# Interface mutations in a minibinder against a CaMKII association-domain protein

The starting design was a 63-residue minibinder modelled against a protein containing a calcium/calmodulin-dependent protein kinase II (CaMKII) association domain.

Target sequence: MKAHLFLASLFVFTVLFSSCNSETKKPIALVQNQSLNRELVLEVMQKHLEAISKRDLETLESTLSPEGNMQLILPGTEIIEKTSGFMDYHREWFKSNNWTLKSEILNSDVGEIMASVVVESIYKEPERDGKPYFNRMHVSYVLKKTTGKWFVIKDHMASVEKSTYSE

Starting design: MSPAARAKLAEYEAKGVTLNEEQKEEFEAAVDAGDDDSAKALAIIFHMKNSGIFPFGDFFLDD

Predicted complex (target, then binder):
Amino acid sequence: MKAHLFLASLFVFTVLFSSCNSETKKPIALVQNQSLNRELVLEVMQKHLEAISKRDLETLESTLSPEGNMQLILPGTEIIEKTSGFMDYHREWFKSNNWTLKSEILNSDVGEIMASVVVESIYKEPERDGKPYFNRMHVSYVLKKTTGKWFVIKDHMASVEKSTYSE
Amino acid sequence: MSPAARAKLAEYEAKGVTLNEEQKEEFEAAVDAGDDDSAKALAIIFHMKNSGIFPFGDFFLDD
Repeated sequence: MKAHLFLASLFVFTVLFSSCNSETKKPIALVQNQSLNRELVLEVMQKHLEAISKRDLETLESTLSPEGNMQLILPGTEIIEKTSGFMDYHREWFKSNNWTLKSEILNSDVGEIMASVVVESIYKEPERDGKPYFNRMHVSYVLKKTTGKWFVIKDHMASVEKSTYSE
Repeated sequence: MSPAARAKLAEYEAKGVTLNEEQKEEFEAAVDAGDDDSAKALAIIFHMKNSGIFPFGDFFLDD
């Protein structure tokens, strides 16, 4: 009986130490949260970009919010607003294998619950209408932290330099 | 085609979208499932494909 009460008392005391330690770590916890958030955001962003380059629909979808929010802004057209439309676009795109996409993260700004990541993506087709085709884009991504996990919730693509259409 | 899908397709056709018969079937399925965002995405995707500018072409739907 004394051993169980002593163990219970020690457990409560340990929890209180953890609480006190958490308070003394407020400045350290903020720095650690910023560093951890940045690491997790960049990991999700790389996973998302690699899934596109590999035409991996399952991995791509795993980086999207389970709430169904995924805004896709393509050059020169209407906004697609939900995961279903985003996945339809990529499902159709991934049916062909005549292209490559190489992406590089240029910069990021990571907050507590929202993040922005800018990416350069270079799309290439060896042949379109008898000629090589390319589209070099800057893509702005927005990520949101939901239930302790980061998800991609928006993108916006803008062409910087691209092939012209053949006559 | 269901009445809801026909009405929705007519909206996009008025904006210059054209779909072939197989594409209309996928579009109808999205409308009938109540997924208007998927229907919009399919209209955009298929119009770009039919126009030879998919996946990254500049175009605008008509007003």

The binder's third helix lay across a target loop and the adjoining helix, from I79 to E92. Binder residues A41, I44 and I45 supplied nonpolar packing, and K49 formed a salt bridge with target E92. In the binder's C-terminal loop, F54, P55 and F56 met a largely aromatic target surface that included Y89, W93, Y123 and M137.

All structures and binding changes were computed, and none was measured in the laboratory. Each round mutated the best design so far, called the reference.

## Round 1: M48→K and F56→L

Together, M48→K and F56→L improved predicted binding. In helix 3, M48 had made no steady target contact, whereas K48 hydrogen-bonded to target Y89. In the loop, L56 kept the phenylalanine's packing against target W93, M137 and M157, though not Y123. Binder K49 and G52 also gained hydrogen bonds to target E92 and R128, respectively. Neither mutation could be credited alone, and both entered the reference.

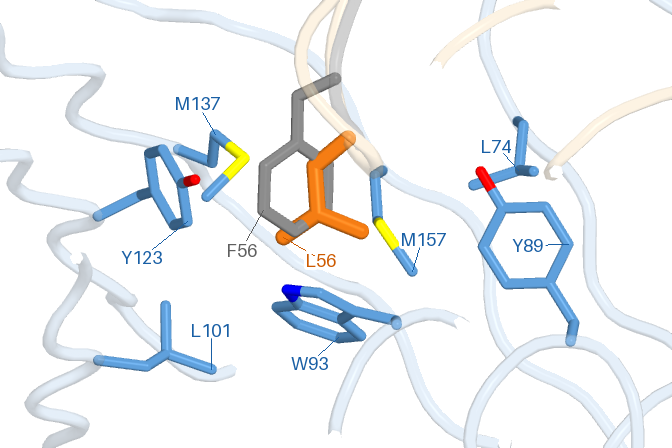
F56→L near target W93, Y123, M137 and M157, with the old side chain gray, the new one orange and target residues blue. These views use one predicted model apiece and draw its polar contacts as dashes; the discussion ignores those that don't recur across predictions.

## Round 2: K49→F

Following K49→F, the complex showed severely impaired predicted binding. The helix 3 lysine had held target E92 through a salt bridge and a hydrogen bond to its backbone. A phenylalanine side chain can make neither, which may explain the loss, although the variant could not be placed reliably. K49 was retained.

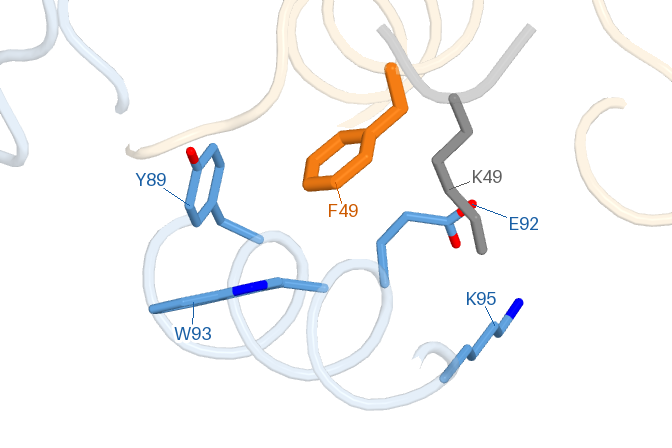
K49→F beside target Y89, E92, W93 and K95.

## Round 3: S38→D and I45→V

The helix 3 mutations S38→D and I45→V were predicted to leave binding about the same. D38 replaced a hydrogen bond to target D88 with packing against S84 and D88, bringing like charges together. V45 still met target Y89 and E92. New packing by binder F54 may have offset any repulsion. The reference was unchanged.

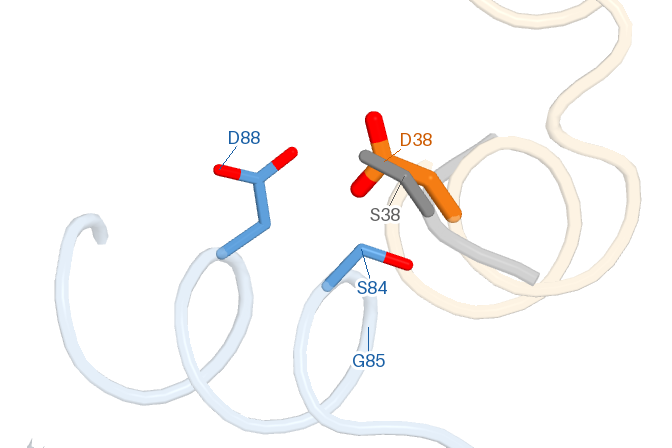
S38→D beside target S84, G85 and D88.

## Round 4: F54→V

As a result of F54→V, the binder gained predicted affinity. In the reference, this loop phenylalanine had rested against target Y123, E125, R128 and Y133, and valine kept all but E125. No new contact explained the gain, though a compact side chain may fit this site more easily. V54 was carried forward.

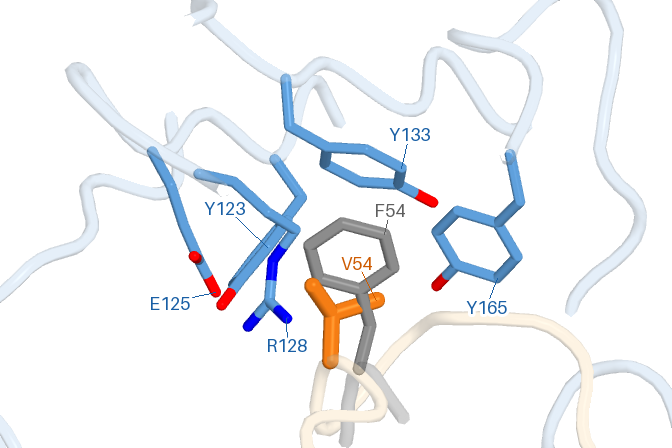
F54→V among target Y123, E125, R128 and Y133.

## Round 5: A41→E and L56→S

The variant with A41→E and L56→S was a far weaker predicted binder than the reference, and was dropped. A41 in helix 3 had sat against target I80 and G85, and L56 against W93, Y123, M137 and M157. No dependable binding geometry emerged. Crowding a charge into the first site and removing hydrophobic bulk from the second were both plausible causes.

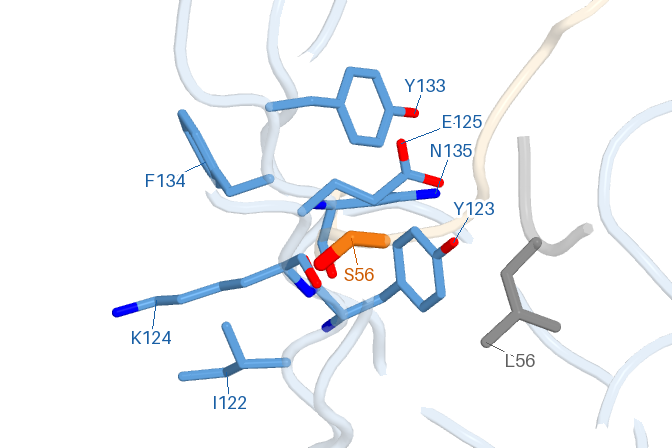
L56→S, laid onto the earlier design's pose, near target Y123, Y133 and N135.

## Round 6: D37→A

With D37→A, predicted affinity held steady. Early in helix 3, the aspartate had contacted target I80, E81 and K82 and hydrogen-bonded to the backbone of E81 and K82. Alanine only touched K82. The lost bonds apparently contributed little, perhaps because water competes for such groups. The mutation was not adopted.

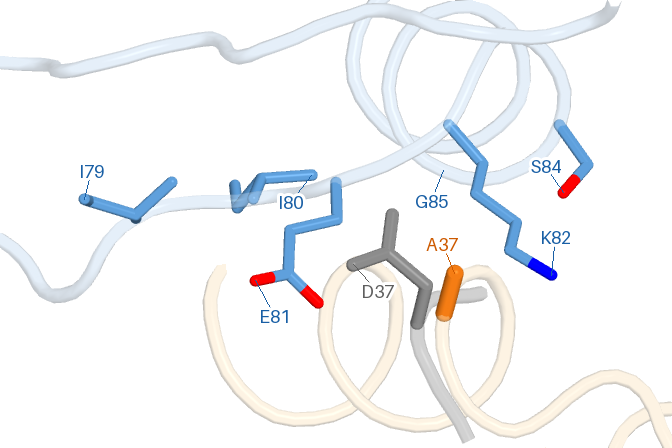
D37→A beside target I80, E81 and K82.

## Round 7: I44→S and F60→H

Together, I44→S and F60→H did not appreciably move predicted binding. I44 in helix 3 had leaned on target Y89, whereas serine only grazed T77 and Y89. In the tail, histidine lost the contact between F60 and target G76. Both hydrophobic contacts therefore seemed dispensable. The reference stood.

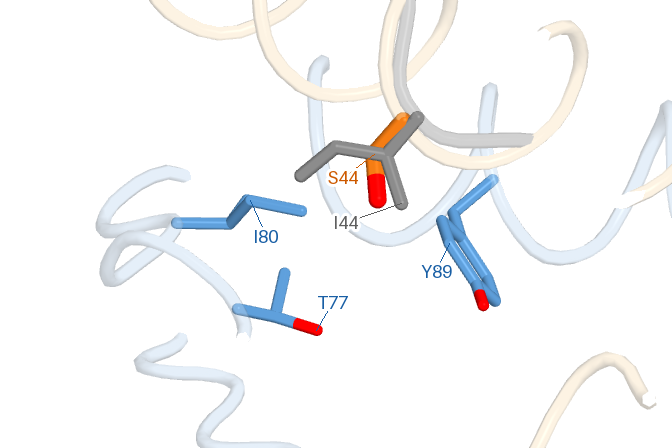
I44→S near target T77, I80 and Y89.

## Round 8: D37→W and F60→S

Following D37→W and F60→S, the complex showed impaired predicted binding. W37 lay against target E81 and K82 without the aspartate's hydrogen bonds, and S60 met K162 instead of G76. The binder shifted, separating its D35 from target S84 and its A41 from I80. Since both positions had tolerated other changes, tryptophan's bulk was a plausible but unisolated cause. Neither mutation was kept.

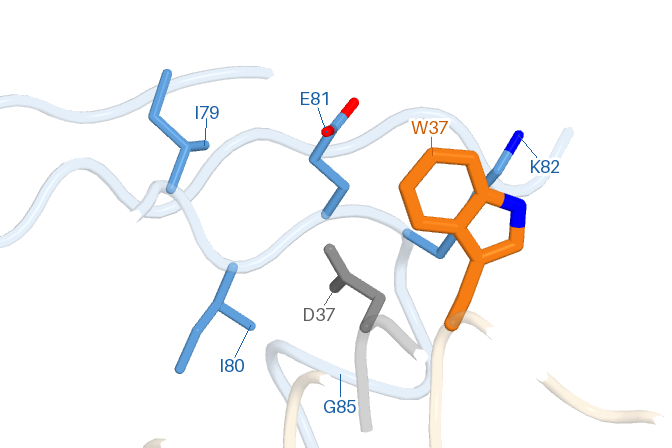
D37→W beside target I80, E81 and K82.

## Round 9: E26→K and V54→P

E26→K with V54→P was predicted to strengthen binding. In helix 2, E26 had faced the like charge of target E92, and lysine made a salt bridge there despite lying near target K95. P54 kept contact with target R128 and Y133 but lost Y123. Better charge pairing, a stiffer loop or both could account for the gain. This variant became the reference.

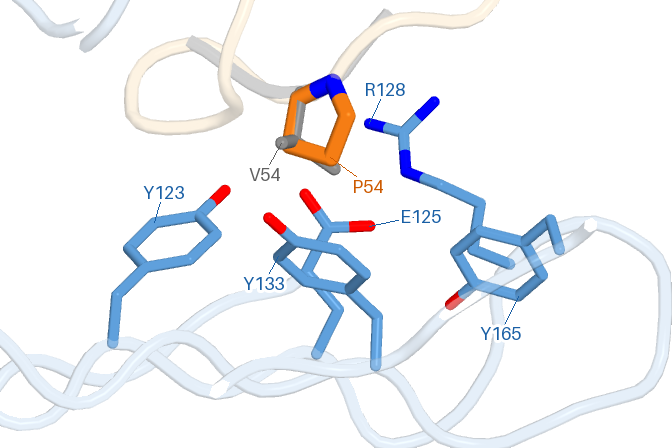
V54→P among target Y123, R128 and Y133.

## Round 10: I45→V

Set against the reference, the I45→V variant was a roughly equivalent predicted binder. Both branched side chains packed from helix 3 onto target Y89 and E92, suggesting that isoleucine's extra carbon added little, consistent with round 3. I45 stayed.

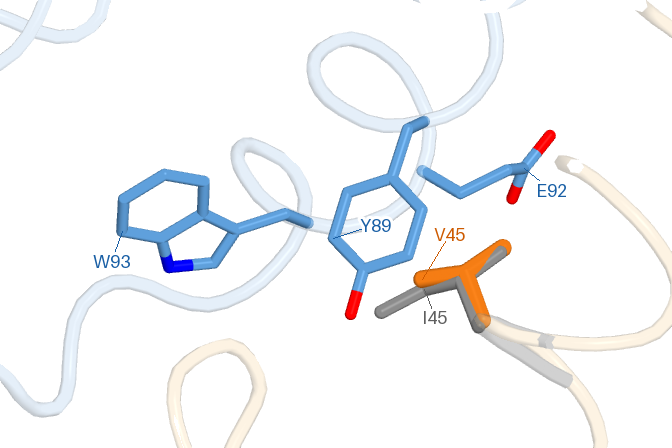
I45→V beside target Y89, E92 and W93.

## Round 11: I53→A

I53→A brought neither a clear gain nor a clear loss in predicted affinity. Both side chains at this loop position only brushed target R128, so there was probably little interaction to lose. The reference kept I53.

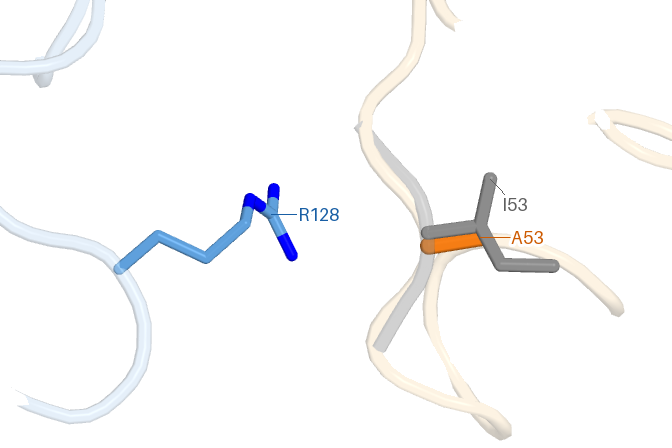
I53→A near target R128.

## Round 12: D35→L and L56→S

With D35→L and L56→S, predicted affinity fell. In the loop before helix 3, L35 lost the aspartate's hydrogen bond to target S84, although binder S38 picked up bonds to that residue. S56 still touched target Y123 and M137 and added a hydrogen bond to N135, but no longer reached W93. Polar bonding may have been a poor substitute for hydrophobic packing, though L35 could also have contributed. Both were discarded.

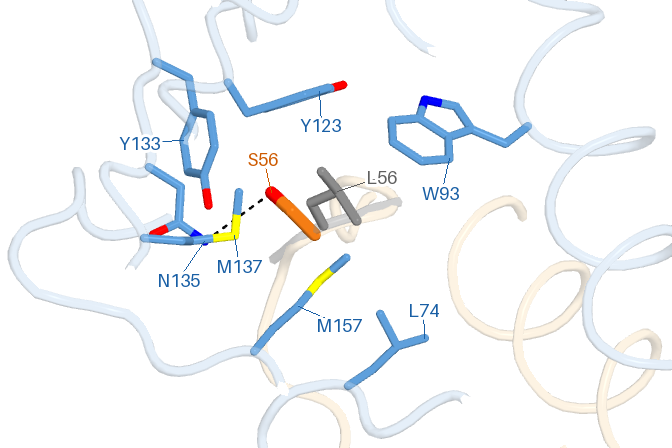
L56→S near target W93, Y123, N135 and M137.

## Round 13: P55→F and L56→F

Together, P55→F and L56→F impaired predicted binding. F55 kept the backbone hydrogen bond to target Y89 and extended its packing from W93 to S96 and W99, while F56 added M157. These contacts did not explain the decline. Losing proline's rigidity or accommodating adjacent rings may have been costly for the loop. The reference was unchanged.

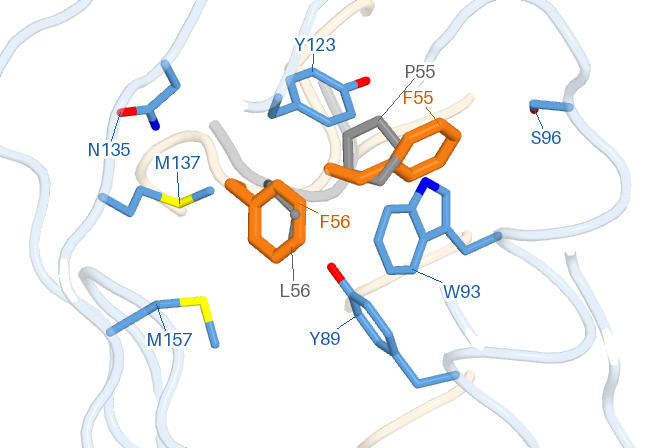
P55→F and L56→F near target Y89, W93, S96 and M157.

## Round 14: P54→W

Following P54→W, the complex showed much poorer predicted binding. Proline had rested on target R128 and Y133. Tryptophan instead lay against E92, W93 and S96, with a backbone hydrogen bond to R128. Binder K49 lost its hold on target E92, salt bridge included, suggesting that the large ring displaced it. P54 was retained.

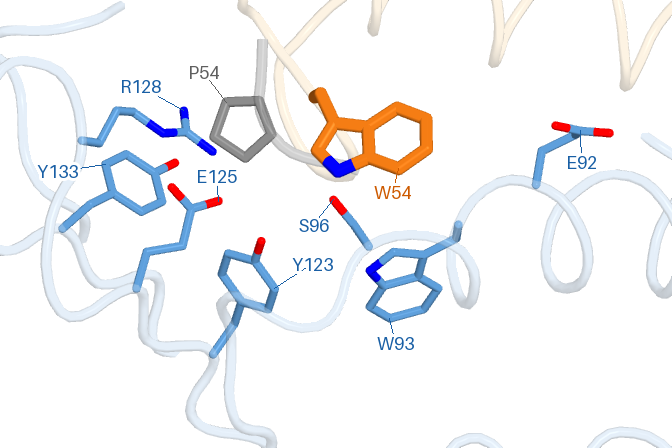
P54→W among target E92, W93, S96, R128 and Y133.

## Round 15: I45→L

I45→L was predicted to leave binding essentially unchanged. Leucine kept the helix 3 packing against target Y89 and E92 and also reached W93. Binder K49 lost its salt bridge to E92, but binder K26 gained packing there, so the changes may have balanced. The mutation was not adopted.

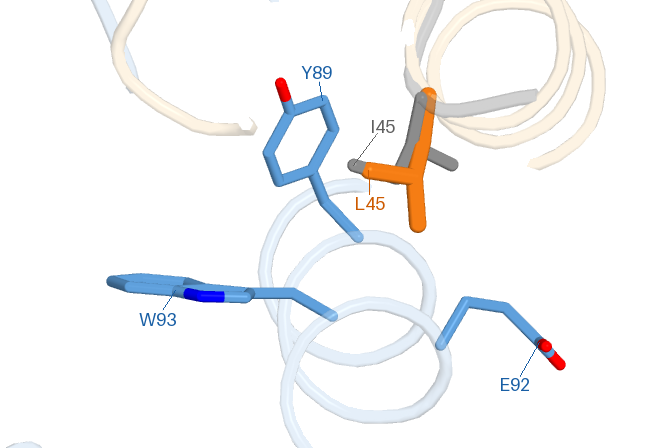
I45→L beside target Y89, E92 and W93.

## Round 16: K26→A and I45→P

As a result of K26→A and I45→P, much predicted affinity was lost. Alanine removed a salt bridge partner of target E92, and proline replaced a residue that had packed against Y89 and E92. The variant's placement was uncertain. Proline lacks a backbone NH and may have disrupted helix 3, but the two effects were not separated. The reference stood.

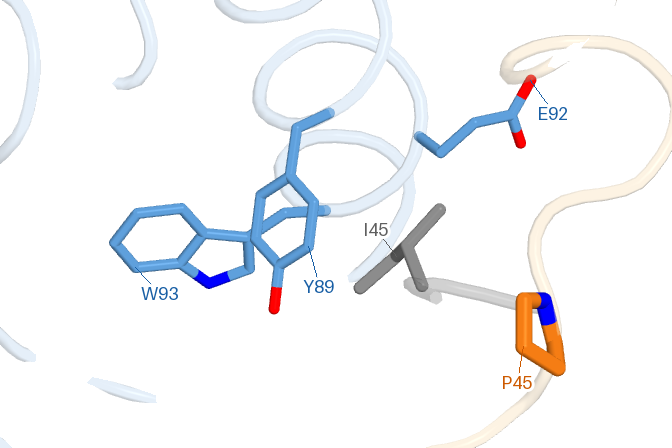
I45→P, laid onto the earlier design's pose, beside target Y89, E92 and W93.

## Round 17: G52→L

The G52→L variant was predicted to bind about as well as the reference. This loop position hydrogen-bonded to target R128 through its backbone both before and after, which probably made the added side chain unimportant. G52 stayed.

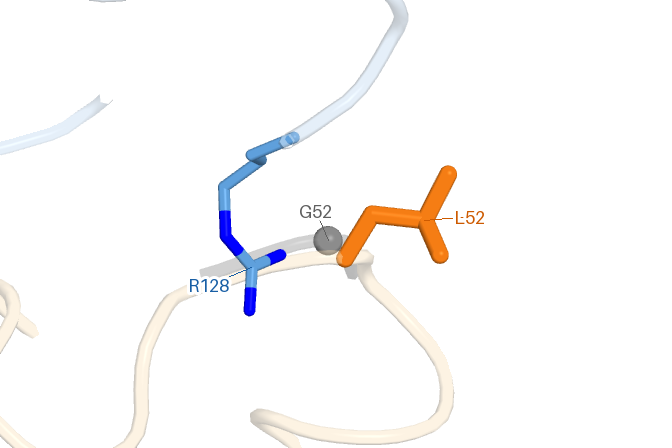
G52→L near target R128.

## Round 18: L56→M and F59→I

With the loop mutations L56→M and F59→I, predicted affinity held steady. Methionine, also hydrophobic, preserved leucine's contacts and added target M157. I59, like F59, only skimmed the target loop around P75 and G76. Binder K49 lost its interactions with target E92, a cost the added packing may have offset. Neither mutation was kept.

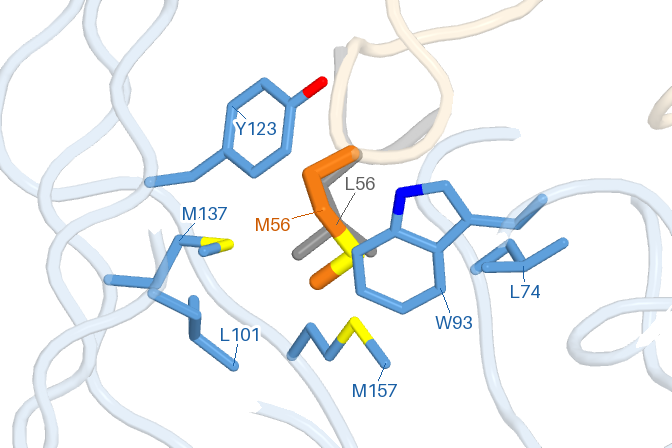
L56→M among target W93, Y123, M137 and M157.

## The final design

The best design in the series was the round 9 variant, which differed from the start by E26→K, M48→K, F54→P and F56→L. It ranked far above the starting design in predicted binding, and its interface was modelled with confidence.

Final sequence: MSPAARAKLAEYEAKGVTLNEEQKEKFEAAVDAGDDDSAKALAIIFHKKNSGIPPLGDFFLDD

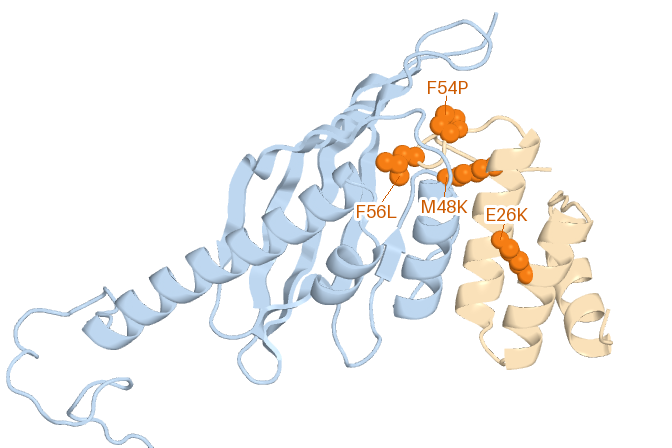
The whole final complex, with the target pale blue, the binder pale orange and side chains that differ from the start as orange spheres.

## What the target wants from a binder

The predictions favored lysines around target Y89 and E92, with binder K26 and K49 pairing with the glutamate and K48 hydrogen-bonding to the tyrosine. Only K49 was tested alone. Replacing it with phenylalanine was very costly, yet other variants lost its salt bridge without penalty, so that bond was probably not the whole explanation.

In the binder's loop, the predictions favored compact valine or proline at 54 against target R128 and Y133, proline at 55, and leucine or methionine at 56 against target W93, Y123 and M137. In helix 3, the best design kept a small alanine at 41, and isoleucine, valine and leucine served about equally at 45. Binder positions 37, 38, 44, 52, 53, 59 and 60 each tolerated a substitution.

The predictions argued against phenylalanine at binder position 49 and large aromatics at 54. On the less direct evidence of paired mutations, they also disfavored tryptophan at 37, glutamate at 41, proline at 45, adjacent phenylalanines at 55 and 56, and serine at 56.